# Mutating a minibinder against a HEPN AbiU2-like protein

The target is a HEPN AbiU2-like domain-containing protein from Alphaproteobacteria, possibly a single domain of it. The site is mostly helical, a hydrophobic patch bordered by charged and polar side chains.

Target sequence: MTKGQFEDIETTHGHEEKLREESMALVRAAPEMARRLEMIQKLMSLIFVYTIDHKSQSEDENTMQMLGVRLFNAASSGIKLALSGYYQTAFHQARDILEVGYLMDYFRTSPAQRSVWMKADRKERREKFDPVKIRIALDARDGDTTKKRAEEYNKLSELASHANYGGFRLTSRGQFAELGPFVDGKFLIAWLEEMVLRLGPTAVMYANQFPNADPQLVHFFQEVGTELVEGYMRKRPSEGA

Starting binder: MADEKKILRQLRALLPFIDSAADHLKKTGNNKLLKRYLKALKEKKKEYPGTEAGKLIAKYEKFIKKALK

Here is the predicted structure of the unmutated complex.
Amino acid sequence: MTKGQFEDIETTHGHEEKLREESMALVRAAPEMARRLEMIQKLMSLIFVYTIDHKSQSEDENTMQMLGVRLFNAASSGIKLALSGYYQTAFHQARDILEVGYLMDYFRTSPAQRSVWMKADRKERREKFDPVKIRIALDARDGDTTKKRAEEYNKLSELASHANYGGFRLTSRGQFAELGPFVDGKFLIAWLEEMVLRLGPTAVMYANQFPNADPQLVHFFQEVGTELVEGYMRKRPSEGA
Amino acid sequence: MADEKKILRQLRALLPFIDSAADHLKKTGNNKLLKRYLKALKEKKKEYPGTEAGKLIAKYEKFIKKALK
Repeated sequence: MTKGQFEDIETTHGHEEKLREESMALVRAAPEMARRLEMIQKLMSLIFVYTIDHKSQSEDENTMQMLGVRLFNAASSGIKLALSGYYQTAFHQARDILEVGYLMDYFRTSPAQRSVWMKADRKERREKFDPVKIRIALDARDGDTTKKRAEEYNKLSELASHANYGGFRLTSRGQFAELGPFVDGKFLIAWLEEMVLRLGPTAVMYANQFPNADPQLVHFFQEVGTELVEGYMRKRPSEGA
Repeated sequence: MADEKKILRQLRALLPFIDSAADHLKKTGNNKLLKRYLKALKEKKKEYPGTEAGKLIAKYEKFIKKALK
């Protein structure tokens, strides 16, 4: 930065691109980062084909495809933010995906509520489909008294969207806050892990809403889903056990 | 253990995925992949005997077995 003056936008975008290149070099050098970024890309492709290549057969499918656009855009912008070194705002995208995922999970087992949600005005949607109420309904469905969904949401909100000390750590290098973006390998891997964790289940639920007969879409669903399951279940050769 | 806490968080996130994937594979008659999922779950469970992670994996095994009939 020049003395006492912010650089112009073109210089800022050039700096962001250099940071993105540095981030990609870290990814290529780290198999765990590379694997997670590849999985995110496959999950985005799954959302893409079911949103763009699948022709809507109903108002229900069209409504779900609108949520699919939200998932894709949050994932795509999250990648741009994380690779460019804006970790707090990148985590905001993961939180957005988590929220959509809870809503989709709720509709998965309560499809009549999707019709209510589609017809609700702004006030009714806030009163009946507030994120807290959705999480409570999911916990009740599952017989879960541990409130882990609320814990996970609050943790992500604390990192992403609230002005608090935890969120300031994602804008800090060492003891001091940083103005602008920076590359940090620990924050990058943390974001990649969180995005797979939030996007994976949601993308599979999304794709499963469309029982179409296109063999290519079916094969792609099964390939990506199997890869995700096996990735979570794979025995790790590391000393960490 | 730190490893169990990490896998438990991942397993909790997998609940709607496992249910949806099992439903999809059942509807498309892909018993081969369902059995592959079951095998992966059984192998992973051996790493966490007597733990909450092991109990959750066993729950997911029941979802897959139900899909297989």

The binder has 69 residues and meets the target with its first two helices. Every residue numbered above 100 belongs to the target. Structures and outcomes here come from computed predictions of the interface, not from measurements. Each step mutates the parent sequence, the best design so far, and is compared with it.

## R9L and E47R

R9 forms salt bridges with target E152 and E194, while E47 rests against K235. The double mutant is a much poorer predicted binder. L9 touches only E152, R47 grazes K235, and the binder shifts position. Losing both salt bridges is a likely cost, though the mutations are not separated.

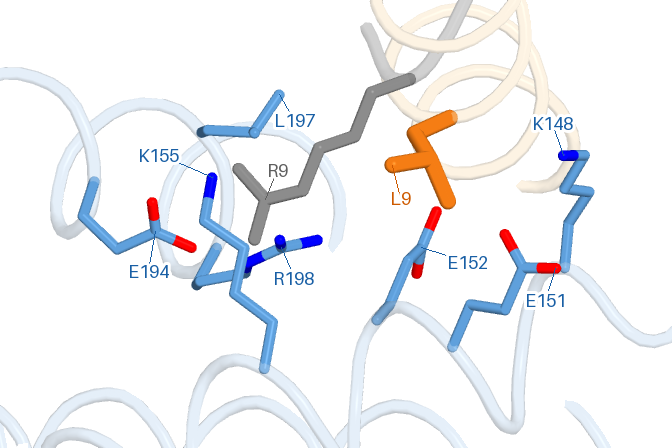
R9L near target E152 and E194, with the old side chain gray, the new one orange and target residues blue. The close-ups each come from a single predicted structure, whose polar contacts are dashed; some don't hold up in repeat predictions, and the text doesn't count them.

## P16N and L41R

P16 lies against target D105 and M205, and L41 against M233. Predicted affinity decreases sharply. The binder cannot be placed reliably, so its new contacts are unknown. Both mutations put polar groups where nonpolar ones met methionine, which may be unfavorable.

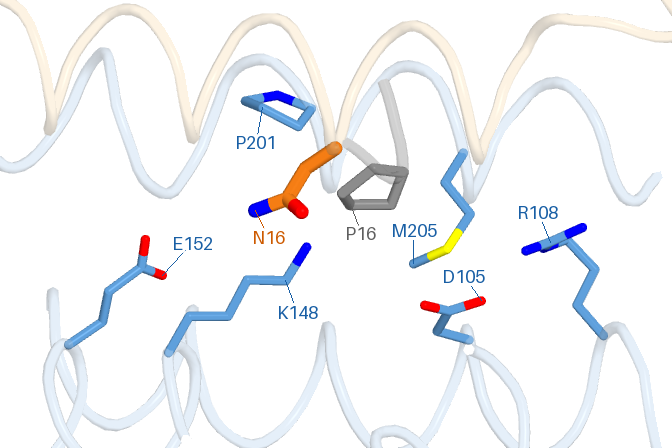
P16N, with target D105 and M205.

## I18V and N30M

I18 only brushes target V229, and N30, in a loop, hydrogen-bonds to Q222. This variant is expected to be a far weaker binder. No dependable complex emerges. Methionine cannot reproduce asparagine's hydrogen bonding, and the smaller valine might disturb the binder's own packing.

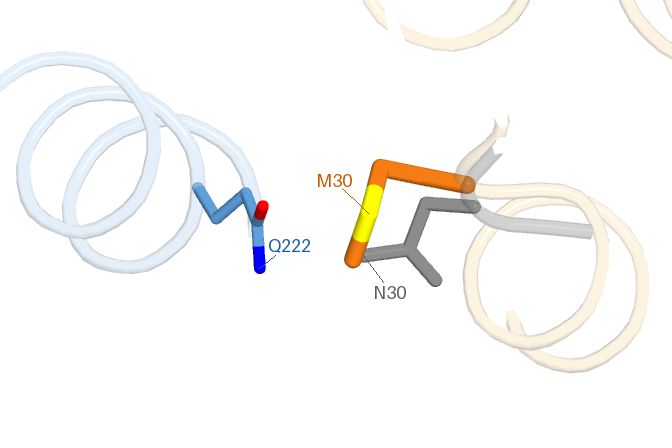
N30M, with target Q222.

## R9P and L11I

R9 pairs with target E152 and E194, whereas L11 hardly reaches M233. The mutant is predicted to bind much more weakly. I11 stays marginal, P9 just skims L197, and binder K6 loses its salt bridge to E193. Proline removes the charge and may also distort helix 1.

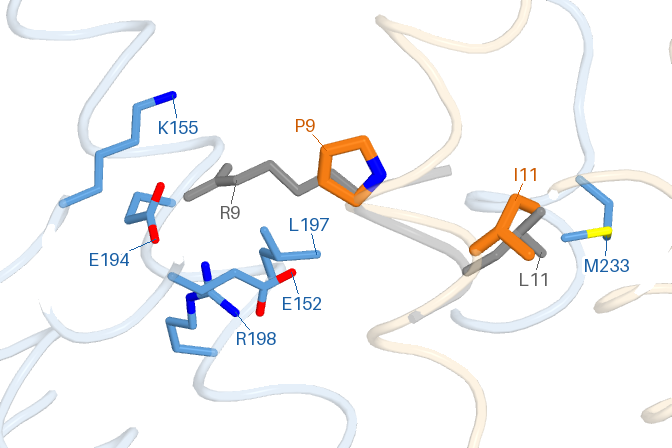
R9P and L11I, with target E152, E194, L197 and M233.

## A13K and R36E

A13 sits against target L197; R36 touches T226 and pairs with E230. Together the mutations give a much poorer predicted binder, with no reliable placement. Lysine may be too large for the alanine's space, and E36 could repel target E230.

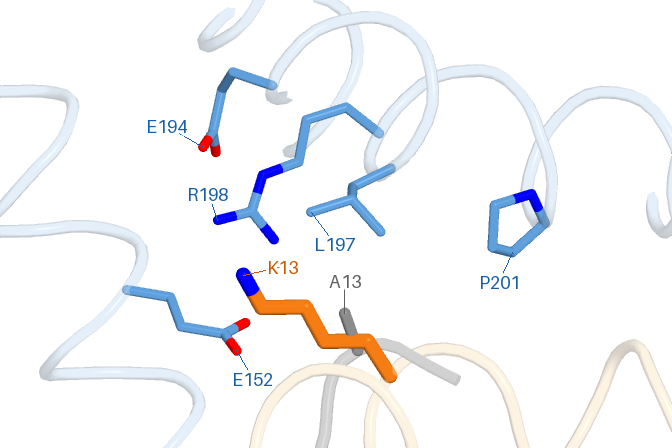
A13K, with target L197, R198 and P201.

## H24L and E47W

H24 contacts target F221 and hydrogen-bonds to Q222, while E47 touches K235. Predicted affinity decreases. The binder shifts, with L24 meeting L217, V218 and F221, and W47 lying along M233 through P237. The added packing apparently fails to offset the lost hydrogen bond and rearranged interface.

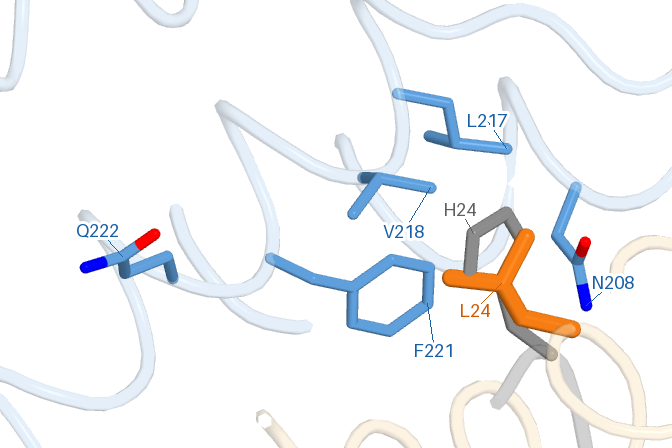
H24L, with target V218, F221 and Q222.

## R9T and D23E

R9 bridges target E152 and E194, and D23 hydrogen-bonds to N208. The result is expected to be a much weaker binder. Its placement is too uncertain to read contacts from. All three replacements of R9 remove its charge and fare badly, which implicates the salt bridges, although each comes with a second mutation.

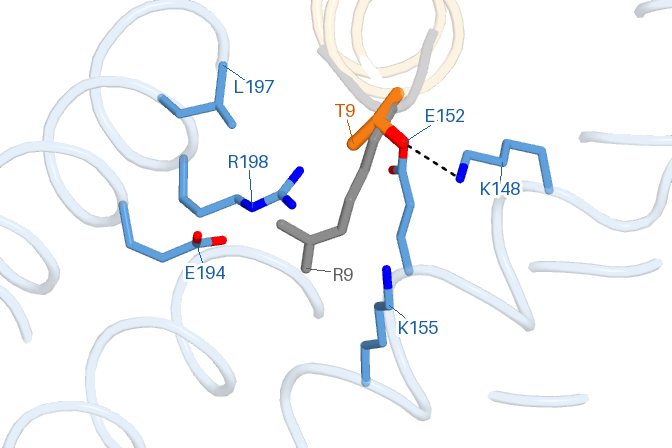
R9T, with target E152 and E194.

## D23E

This step changes only D23, the hydrogen-bond partner of target N208. The mutant is predicted to bind more weakly. E23 finds no lasting contact, suggesting that one extra methylene misplaces the carboxylate. The decline is smaller than in the previous step, so R9T appears to carry its own cost.

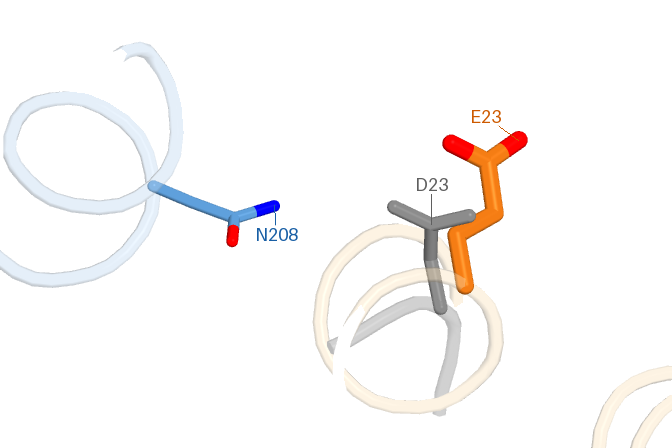
D23E, with target N208.

## Y37F

Y37 touches target T226 and V229, hydrogen-bonding to both the side chain and backbone of T226. Predicted affinity increases, and Y37F joins the parent sequence. F37 keeps only the V229 contact, while binder L33 gains F221 and G225, and K27 bonds to the N208 backbone. Removing the hydroxyl may let the helices settle differently.

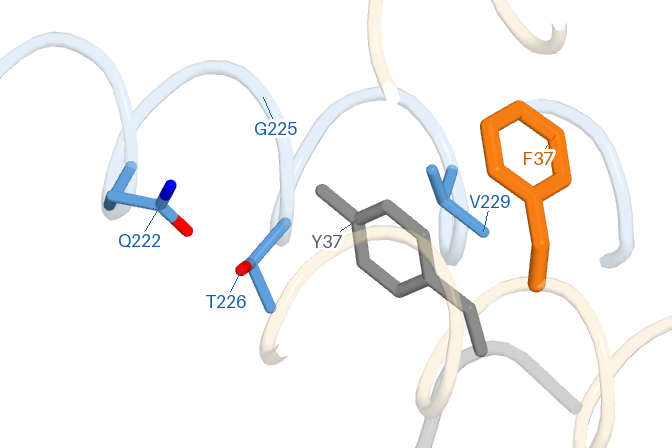
Y37F, with target T226 and V229.

## S20D

S20 makes a backbone hydrogen bond to target N208. The aspartate variant is a poorer predicted binder. D20 forms a salt bridge with R108, but binder D19 stops packing against that arginine and K27 loses its bond to N208. The new charge pair seems to come at its neighbors' expense.

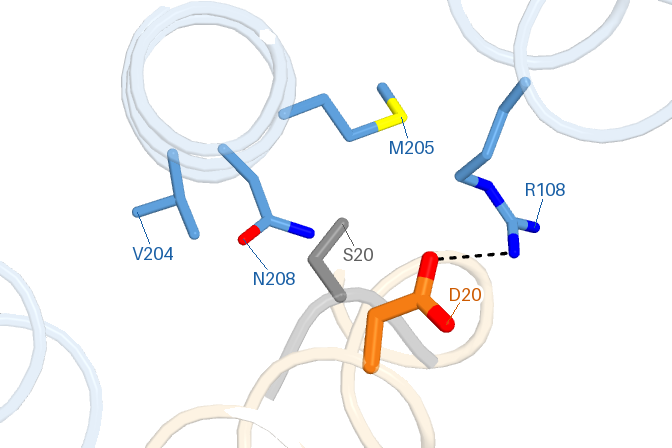
S20D, with target R108 and N208.

## I7M and A21M

Neither I7 nor A21 touches the target consistently. The double mutant is predicted to bind more tightly, and both mutations are carried forward. M7 reaches target M233, and M21 meets V204, F221 and G225. Longer nonpolar side chains plausibly fill unused space, though neither can be credited alone.

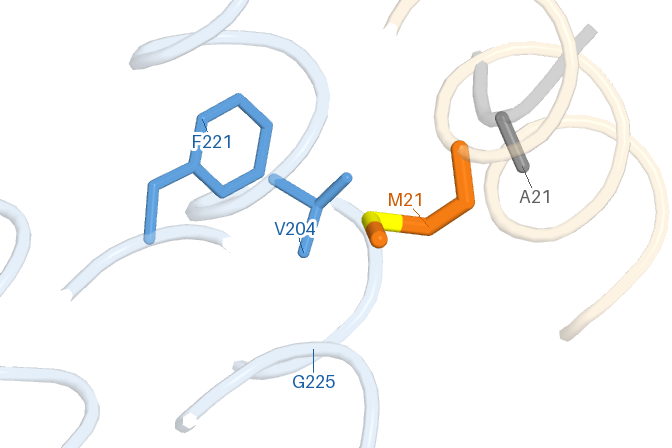
A21M, with target V204, F221 and G225.

## L14W and P16R

L14 rests on target Y232, and P16 on D105 and M205. This pair is expected to make a weaker binder. W14 adds contact with M233 and a hydrogen bond to the V229 backbone, while binder M7 loses M233. R16 touches P201 but lies near the positive R198. Repulsion there, or crowding by tryptophan, could outweigh the gains.

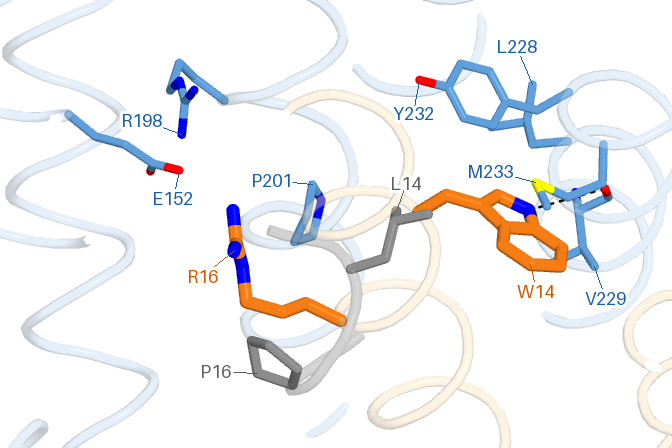
L14W and P16R, with target R198, P201, V229 and Y232.

## F17A and L41F

F17 spans target P201, V204, G225, L228 and V229, and L41 touches M233. The mutant is a better predicted binder and becomes the parent sequence. A17 retains P201 and V204, while F41 covers V229 and M233. Binder I18 now reaches V229, and S20 meets M205 and N208. Less bulk on helix 1 and more on helix 2 may allow a closer fit, but the two effects are not separated.

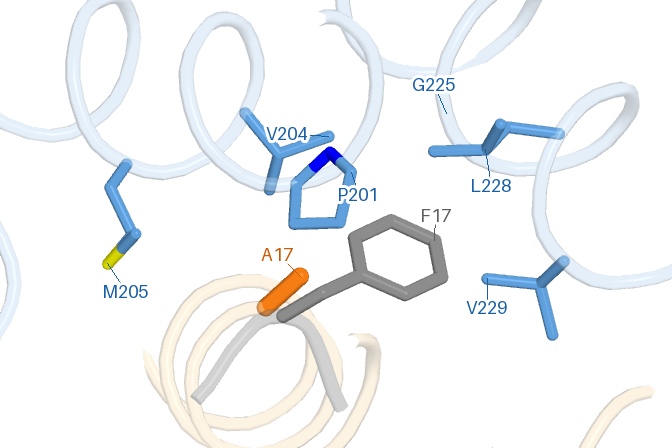
F17A, with target P201, V204 and V229.

## H24N and F63K

H24 contacts target F221 and Q222; F63, on helix 3, makes no regular target contact. Predicted affinity is essentially unchanged, so the parent sequence stays. N24 preserves the F221 contact and Q222 hydrogen bond, and K63 remains off the interface, which probably explains the tolerance.

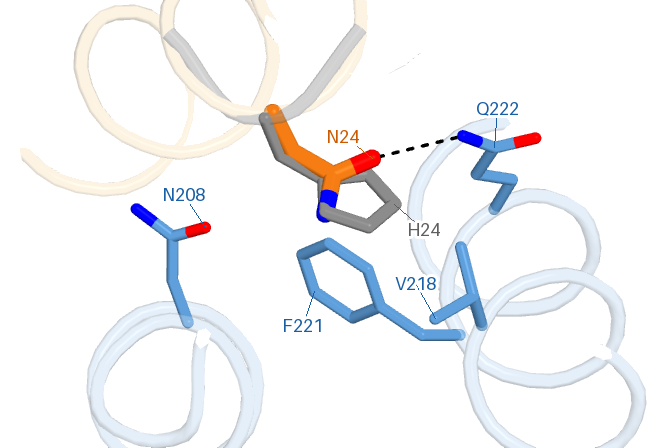
H24N, with target F221 and Q222.

## L14A and S20F

L14 touches target Y232, while S20 fits against M205 and N208. The variant is predicted to bind far more weakly. A14 still meets Y232, and F20 contacts R108, M205 and N208, but the hydrogen bonds from positions 20 and 23 to N208 disappear. The ring may crowd this polar spot, and alanine offers Y232 less surface.

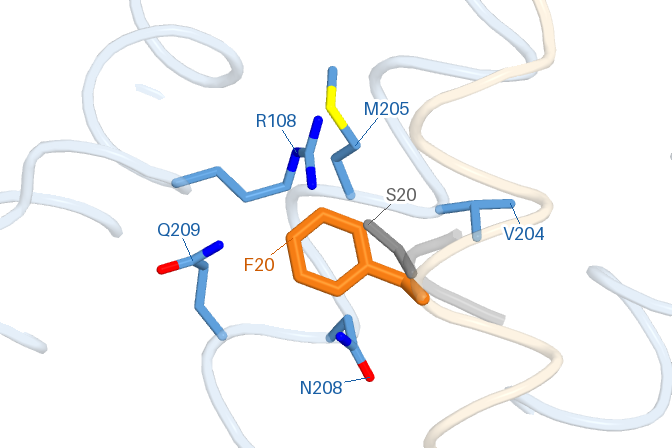
S20F, with target R108, M205 and N208.

## H24N and F37Y

H24 hydrogen-bonds to target Q222, and F37 lies against T226 and V229. The mutant is a comparable predicted binder and is not adopted. N24 keeps the Q222 bond, and Y37 regains both bonds to T226. The earlier advantage of phenylalanine may depend on the surrounding sequence.

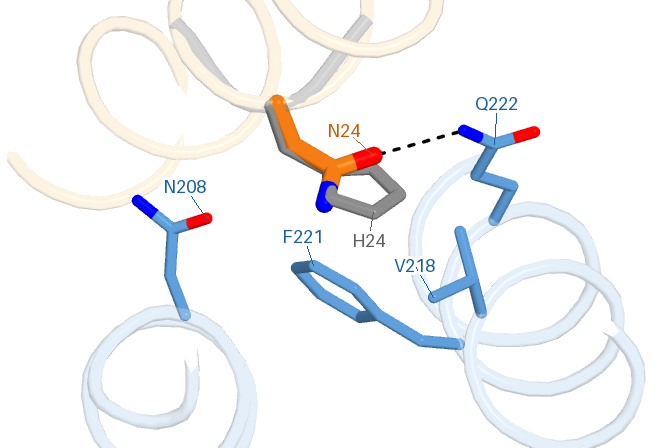
H24N, with target V218, F221 and Q222.

## M21A and F37Y

M21 touches target V204, F221 and G225, and F37 meets T226 and V229. Reverting both leaves predicted affinity about the same, and the parent sequence stands. A21 scarcely reaches V204, while Y37 again bonds to T226. Those bonds may offset the lost packing, or M21 may matter little in this background.

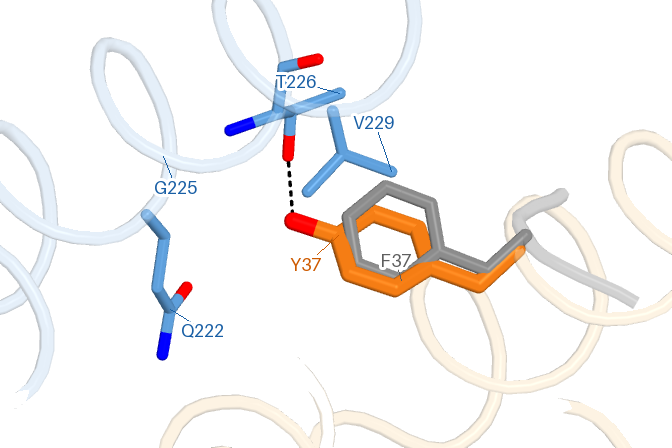
F37Y, with target T226 and V229.

## H24N

H24, which contacts target F221 and Q222, now changes alone. The variant is predicted to bind about as tightly and is not kept. N24 maintains the F221 contact and Q222 hydrogen bond, so an amide seems an adequate substitute. By comparison, F63K and F37Y appear nearly neutral in their earlier pairings with H24N.

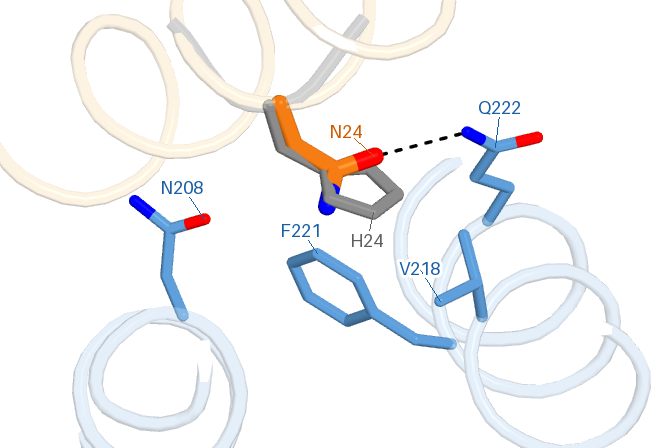
H24N, with target N208, F221 and Q222.

## The design with I7M, F17A, A21M, Y37F and L41F

The best design overall carries these five mutations and is expected to be a much stronger binder than the start, with a confidently modelled interface.

Final sequence: MADEKKMLRQLRALLPAIDSMADHLKKTGNNKLLKRFLKAFKEKKKEYPGTEAGKLIAKYEKFIKKALK

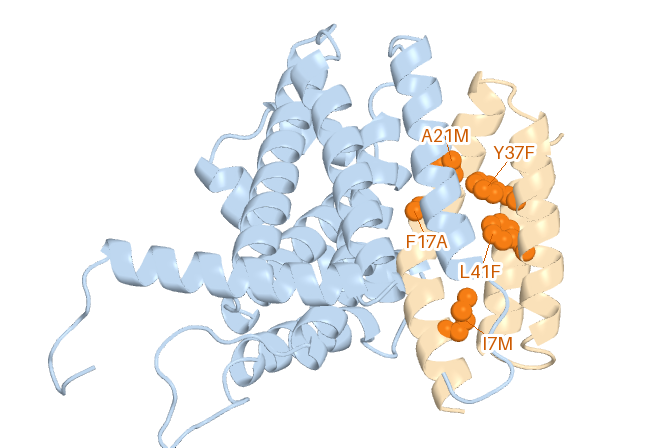
The final complex, with the target pale blue, the binder pale orange and side chains that differ from the start as orange spheres.

## What this target wants from a binder

The predictions favor nonpolar side chains over target P201, V204, F221, V229 and M233. Binder A17 with F41 suits this patch better than F17 with L41, so where the bulk sits seems to matter. M21 and F37 also pack here, although alanine and tyrosine together do about as well. M7 ends without a steady contact, leaving its role unclear.

Around the patch, the models favor arginine at binder position 9 for target E152 and E194, aspartate rather than glutamate at 23 for N208, and histidine or asparagine at 24 for Q222. A small serine at 20 fares better than aspartate.

Paired mutations give less direct support for keeping binder A13, L14, P16, N30 and R36. They also suggest avoiding a large ring at 20, polar replacements for nonpolar contacts, and new charges beside like charges on the target. Added contacts tend not to raise predicted affinity when they displace the bonds to target N208 or Q222.